Researcher: The target is a DUF3781 domain-containing protein from Flavobacteriales, and the binder is a nanobody.

Target sequence: MNIDKTKILNNICYTELVYNRINKKLKSNLTKSEIETMLFDIINETREKFFQKIGKNFYISNTENNIRITINSYTYRIITVDRITKIENKLIKDK

Starting nanobody: EVQLVESGGGVVQPGGSLRLSCAASGFTSNSVIMYWYRQAAGIERELIASINTYGITNYVDSVKGRFTISRDNSENTMYLQMNSLRAEDTGLYYCAALEFIIYSDGSVTAYDYWGQGTLVTVSS

Predicted structure:
């Protein structure tokens, strides 16, 4: 399935509660604006072949930033992020 | 031309501390992830820590709690504070970076860069 990065970037939205969830998952203390800028940039940097739709959600895996972003595919709401911990060494070898 | 120059390596006793620096120059984009790798004799180069543009860090378990990666984006410098050093931390420490360039057509290219390494020796 070809997932449209531009459509995601144009429609991404946030609920009030997701910011604290993101900081908890990433062990960070970013402001709302910093979180929004970070996730926008990470999505934009990620090649579309690393976008997956599973059920109702898009999953965007960026191994370089060690983050997976989960987005509702109907509403484009950010649901959560997760750390990706075991793929880091492969980045250098894939050049 | 992108350049990464490491400094701060040396000889230290077990339990000691060192602070490594990586001075970076020549990036054309603001989207850069920086890394510390190390290589002990006879072992493959291993990633030990990373820090992205936004300050999100990752560490391998063997250094977690002892090493701290940080960066100063205004000076394009990355640091590795190494505390409670052990003999197994001995090795050649490399700074590495991954720069993302996003073109007007939406395509993304990533370029990696490596420093020459700085030697850390923990004498047992």
């Amino acid at each position: 399935m070809n997932i449209d990065k531009t459509k995601i970037l144009n429609n991404i939205c946030y609920t009030e509660l997701v910011y604290n969830r993101i900081n908890k998952k990433l062990k960070s203390n970013l402001t709302k604006s910093e979180i929004e800028t970070m996730l926008f940039d990470i999505i934009n940097e990620t090649r579309e072949k690393f976008f997956q739709k599973i059920g109702k959600n898009f999953y965007i895996s960026n191994t370089e930033n060690n983050i997976r972003i989960t987005i509702n595919s109907y509403t484009y709401r950010i649901i959560t992020v997760d750390r990706i911990t075991k793929i880091e060494n492969k980045l250098i070898k894939d050049k | 031309e992108v350049q990464l120059v490491e400094s701060g390596g040396g000889v230290v006793q077990p339990g000691g501390s060192l602070r490594l620096s990586c001075a970076a120059s020549g990036f054309t984009s603001n989207s850069v992830i920086m890394y510390w790798y190390r290589q002990a004799a006879g072992i493959e180069r291993e990633l030990i820590a990373s820090i992205n543009t936004y300050g999100i860090t990752n560490y391998v378990d063997s250094v977690k709690g002892r090493f701290t990666i940080s960066r100063d984006n205004s000076e394009n410098t990355m640091y590795l504070q190494m505390n409670s050093l052990r003999a197994e931390d001995t090795g050649l420490y490399y700074c590495a970076a991954l720069e993302f360039i996003i073109y007007s057509d939406g395509s993304v290219t990533a370029y990696d860069y490596w420093g020459q390494g700085t030697l850390v020796t923990v004498s047992s």

Where do they meet?

Modeller: The target's site spans helical residues such as Met38, Asp41 and Glu45, loop residues Glu64, Asn65 and Leu91, and strand residues Asn66 and Arg83. Numbering is sequential along each chain, without an antibody scheme. All structures and outcomes here are computed predictions, untested by experiment.

Researcher: What does Y35V do? The binder's Tyr35, in CDR1, rests against the target's Leu91.

Modeller: The mutant ranks worse, so the starting design remains the incumbent, our best so far. It has no reliable pose, but valine may be too short to cover the surface the ring reaches.

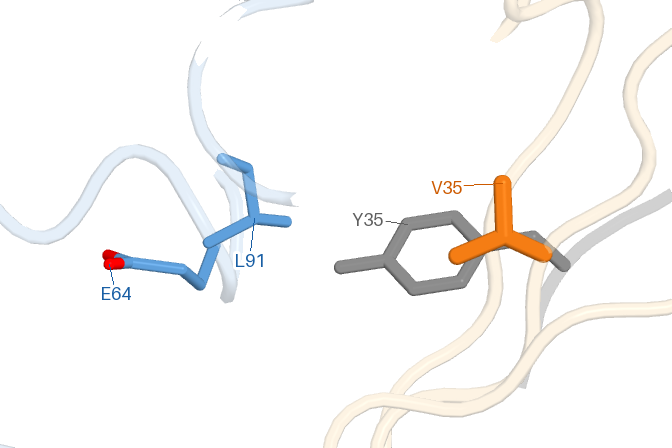
Y35V is shown near target Glu64 and Leu91, with the old side chain gray, the new one orange and target residues blue. Throughout, dashed lines are the polar contacts of just the one model drawn; some don't hold up in repeat predictions, and the text doesn't count them.

Researcher: In CDR3, Phe100 lies against the target's Glu45 and Glu64. What about F100I?

Modeller: It scores far above the start and becomes the incumbent. Ile100 touches the same glutamates, so the difference is probably one of fit. Glutamate has a nonpolar stem beneath its charged tip, and isoleucine may settle against those stems more easily than a bulky phenyl ring.

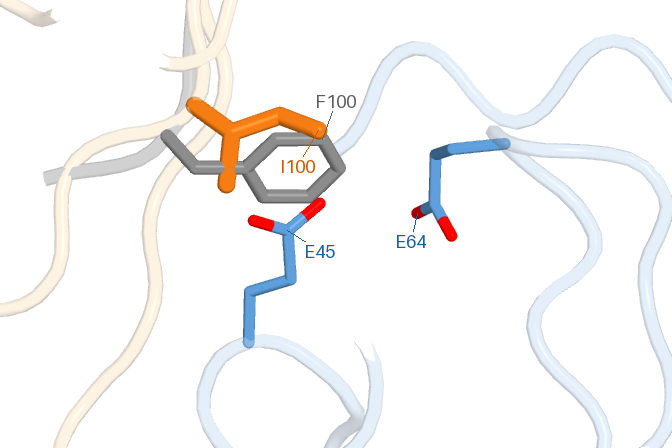
F100I is shown with target Glu45 and Glu64.

Researcher: Asn58 in CDR2 hydrogen-bonds to the target's Asn66 and Arg83 and touches its Ile87. How does N58D fare?

Modeller: It ranks about level, and the incumbent stays. The pose shifts, and Asp58 only grazes Asn66 and Arg83. A negative charge could pair with the arginine, but no salt bridge appears in this pose.

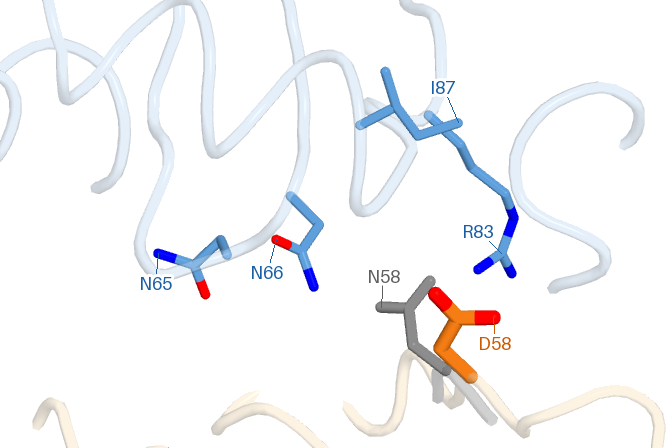
N58D is shown with target Asn65, Asn66, Arg83 and Ile87.

Researcher: Suppose I100F and T109V come together in CDR3. Ile100 contacts the target's Glu45 and Glu64, while Thr109 just brushes its Arg47.

Modeller: That mutant comes out far behind in the prediction and is dropped. It cannot be placed reliably on the target. Restoring phenylalanine is a likely cause, given F100I, but the effect of T109V is not isolated.

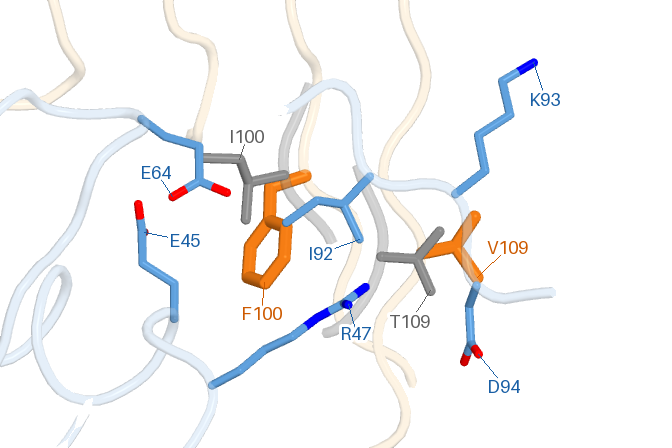
I100F and T109V are laid onto the earlier design's pose, with target residues including Glu45, Arg47 and Glu64.

Researcher: And I102V with V108I, also in CDR3? Ile102 touches the target's Asn44 and Glu45. Val108 touches its Glu45 and Arg47, with a backbone hydrogen bond to Arg47.

Modeller: The pair ranks better, and both mutations are carried forward. Val102 keeps Glu45 but leaves Asn44, while Ile108 keeps the old contacts and adds the target's Thr46. Redistributing bulk may seat the loop more comfortably, though this mutant cannot tell us which mutation matters.

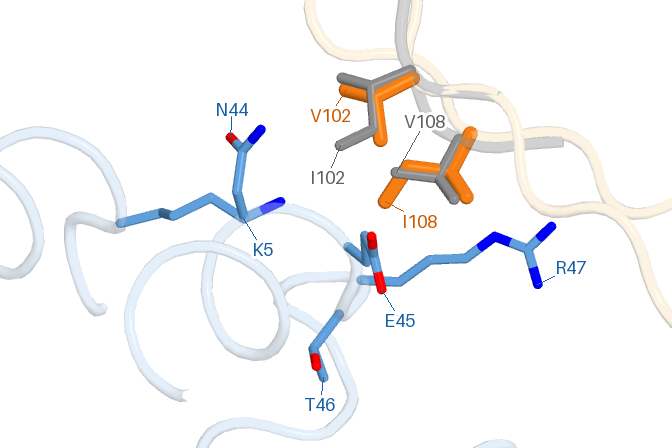
I102V and V108I are shown with target Asn44, Glu45, Thr46 and Arg47.

Researcher: Asp112 in CDR3 has no consistent contact with the target. What happens with D112S?

Modeller: It scores far below the incumbent and is set aside. No dependable pose emerges, and the contacts do not explain the loss.

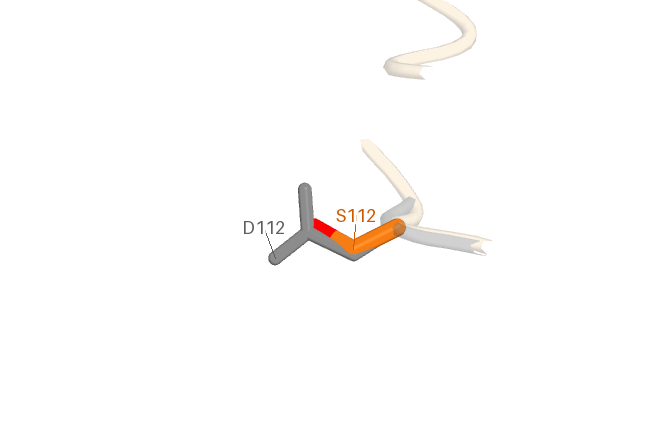
D112S is laid onto the earlier design's pose, with no target residue close enough to draw.

Researcher: What about I100N, where the binder's isoleucine sits against the target's Glu45 and Glu64?

Modeller: This is expected to be a much weaker binder, so Ile100 stays. Asn100 hardly reaches Glu45, and the binder's Tyr54 loses its packing against the target's Asp41. A small polar side chain probably fills the space poorly, with effects that spread to CDR2.

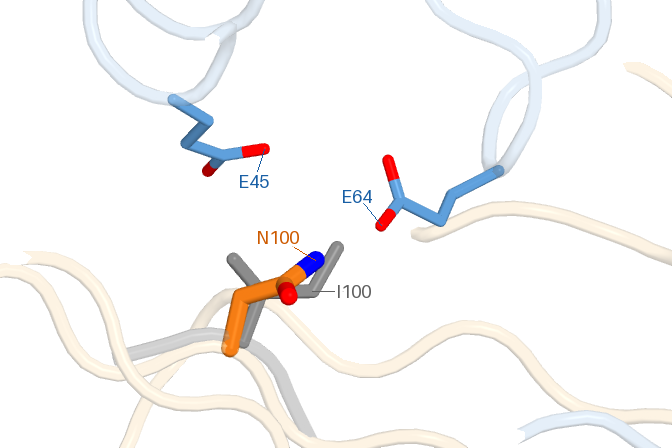
I100N is shown with target Glu45 and Glu64.

Researcher: What if N58D and D112S are combined? The binder's Asn58 now touches the target's Asn66 and hydrogen-bonds to its Arg83, while Asp112 still has no regular partner.

Modeller: Together they come out ahead in the prediction and give a new incumbent. Asp58 forms a salt bridge with Arg83, and Ser112 lightly touches the target's Lys93. The charge pairing plausibly helps, but neither mutation earns the credit alone: N58D is neutral in an earlier background, and D112S by itself ranks far worse. Their effects appear to depend on context.

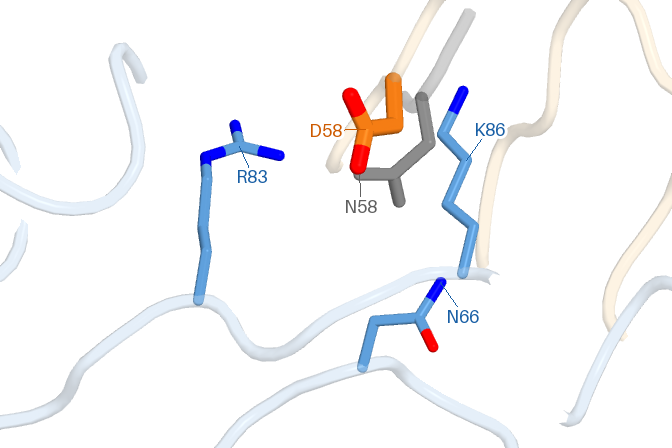
N58D is shown with target Asn66, Arg83 and Lys86.

Researcher: Ser31 in CDR1 hydrogen-bonds to the target's Glu45. How does S31N compare?

Modeller: It ranks worse, and serine is kept. Asn31 still bonds to Glu45, so the contacts offer no clear explanation. The longer side chain may make that bond with less favorable geometry.

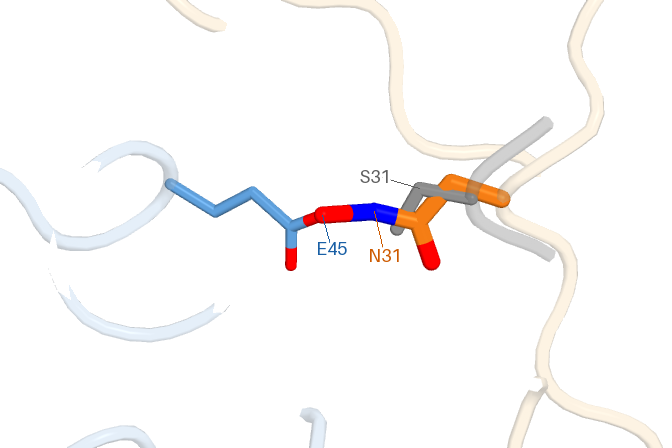
S31N is shown with target Glu45.

Researcher: The binder's Val102 also leans on that glutamate. What does V102P do?

Modeller: The mutant scores below the incumbent and is not kept. Pro102 preserves the Glu45 contact. Proline restricts the backbone and removes its amide hydrogen, so the cost may lie in the shape of CDR3.

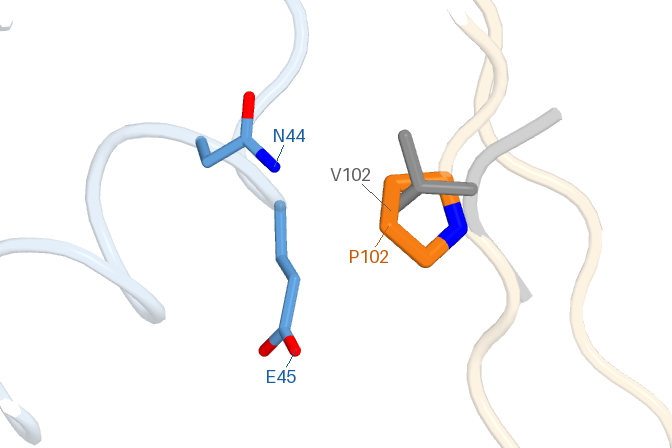
V102P is shown with target Asn44 and Glu45.

Researcher: And I100H, replacing the isoleucine that contacts the target's Glu45 and Glu64?

Modeller: It is roughly a tie, so the incumbent stands. His100 touches both glutamates. Elsewhere, the binder's Ser50 gains a hydrogen bond to the target's Asn66, and binder Ala96 and Ser112 settle against target Ile92 and Lys93, respectively. However, the salt bridge from Asp58 to the target's Arg83 is lost, and these changes may cancel. Position 100 evidently tolerates some polarity and a ring smaller than phenylalanine's.

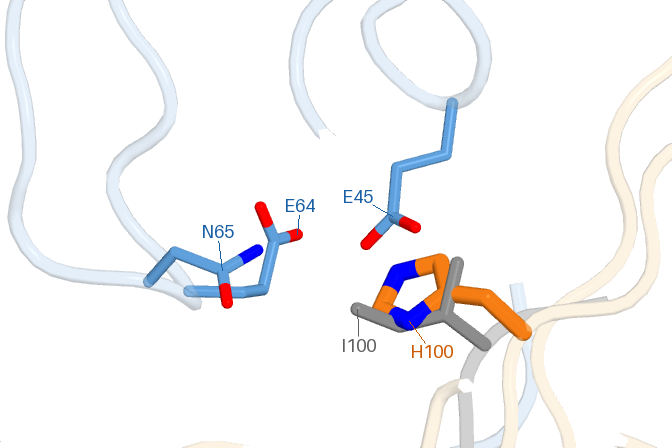
I100H is shown with target Glu45, Glu64 and Asn65.

Researcher: Take Y54K with I56S in CDR2. Tyr54 lies against the target's Met38 and Asp41 and hydrogen-bonds to the latter. Ile56 touches the target's Leu26 and Met38.

Modeller: The pair falls far behind in the prediction, and neither is kept. The pose is uncertain. Lysine and serine probably cover the hydrophobic surface at Leu26 and Met38 poorly, even though lysine could in principle pair with Asp41. The loss cannot be assigned to either mutation alone.

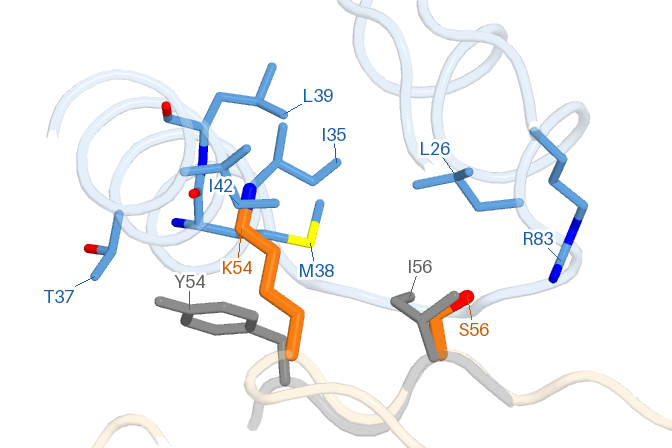
Y54K and I56S are laid onto the earlier design's pose, with target residues including Leu26, Met38 and Ile42.

Researcher: Ile33 in CDR1 rests on the target's Glu64 and Asn65. What about I33R?

Modeller: It ranks far worse, leaving the incumbent in place. Arg33 touches the same residues, so the contacts alone do not explain it. No salt bridge to Glu64 appears, and arginine may be burying a bulky charged group without compensation.

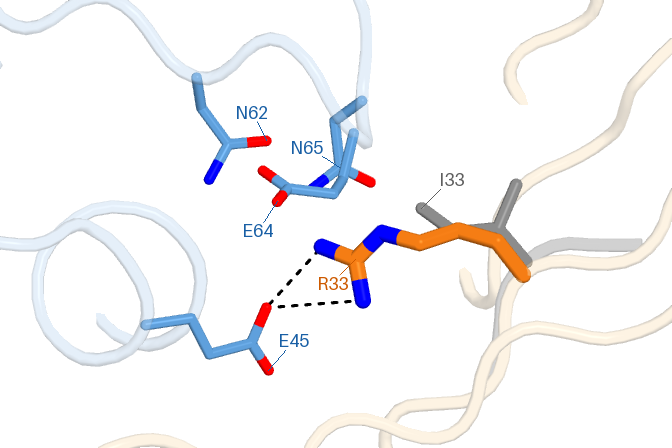
I33R is shown with target Glu45, Asn62, Glu64 and Asn65.

Researcher: The binder's Asp58 has its salt bridge to the target's Arg83. How does D58Y fare?

Modeller: It is expected to be a far weaker binder, and aspartate stays. There is no trustworthy pose to inspect. Tyrosine cannot form the salt bridge, but uncharged asparagine is tolerated here in earlier designs, so the ring's bulk probably matters too.

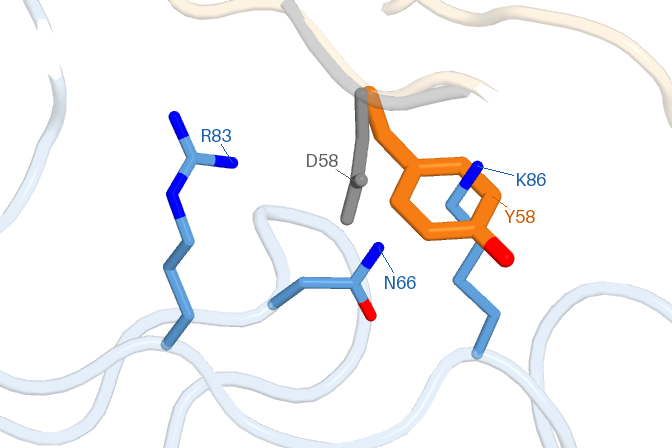
D58Y is laid onto the earlier design's pose, with target Asn66, Arg83 and Lys86.

Researcher: What does I108V do? The binder's Ile108 contacts the target's Glu45, Thr46 and Arg47, with a backbone hydrogen bond to Arg47.

Modeller: The ranking is essentially unchanged, and the incumbent keeps Ile108. Valine gives up Thr46 but retains the rest, so that contact seems dispensable. This hints that I102V matters more in the earlier pair, although the background has since changed.

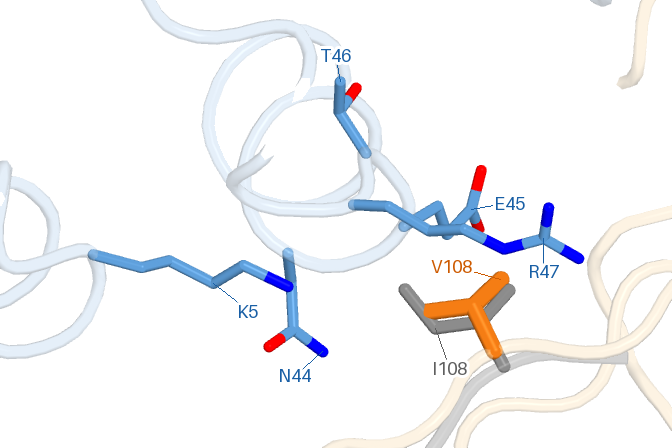
I108V is shown with target Glu45, Thr46 and Arg47.

Researcher: Ser50 in CDR2 makes no lasting contact with the target. What happens with S50Y?

Modeller: The mutant scores above the incumbent and replaces it. Tyr50 hydrogen-bonds to the target's Asn66 and Arg83 and lies against its Ile87 and Lys90. Binder Asp58 also gains packing against Arg83, and binder Val60 against target Glu88, though binder Asp61 comes near that glutamate's like charge. Tyrosine probably fills space that serine leaves empty, outweighing any repulsion.

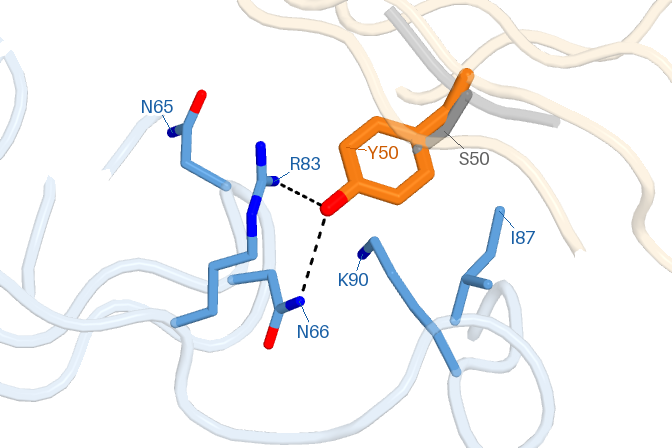
S50Y is shown with target Asn66, Arg83, Ile87 and Lys90.

Researcher: Which design is best overall?

Modeller: The one carrying S50Y, N58D, F100I, I102V, V108I and D112S. It ranks far better than the start, and its interface is predicted with confidence.

Final nanobody: EVQLVESGGGVVQPGGSLRLSCAASGFTSNSVIMYWYRQAAGIERELIAYINTYGITDYVDSVKGRFTISRDNSENTMYLQMNSLRAEDTGLYYCAALEIIVYSDGSITAYSYWGQGTLVTVSS

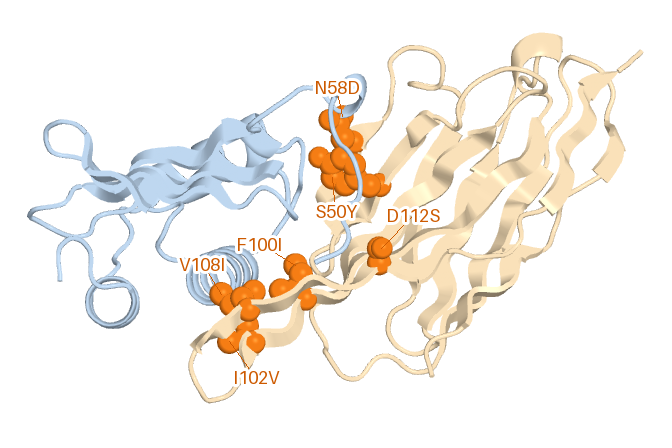
The whole final complex is shown with the target pale blue, the binder pale orange and side chains that differ from the start as orange spheres.

Researcher: So what does this target want from a binder?

Modeller: Around the target's Glu45 and Glu64, the predictions favor compact side chains that fit closely: isoleucine at binder position 33, isoleucine or histidine at 100, valine at 102, and isoleucine or valine at 108, with Ser31 supplying a hydrogen bond. In CDR2, they favor Tyr54 and Ile56 over the target's Met38 patch, and Tyr50 and Asp58 around its Arg83. Asp58 and Ser112 show a benefit only as a pair.

They disfavor phenylalanine or asparagine at 100, arginine at 33, asparagine at 31, proline at 102 and tyrosine at 58. They also argue against shrinking Tyr35 to valine, or trading Tyr54 and Ile56 together for lysine and serine. Although the site has several acidic residues, the predictions favor matching its shape over simply placing positive charges beside them.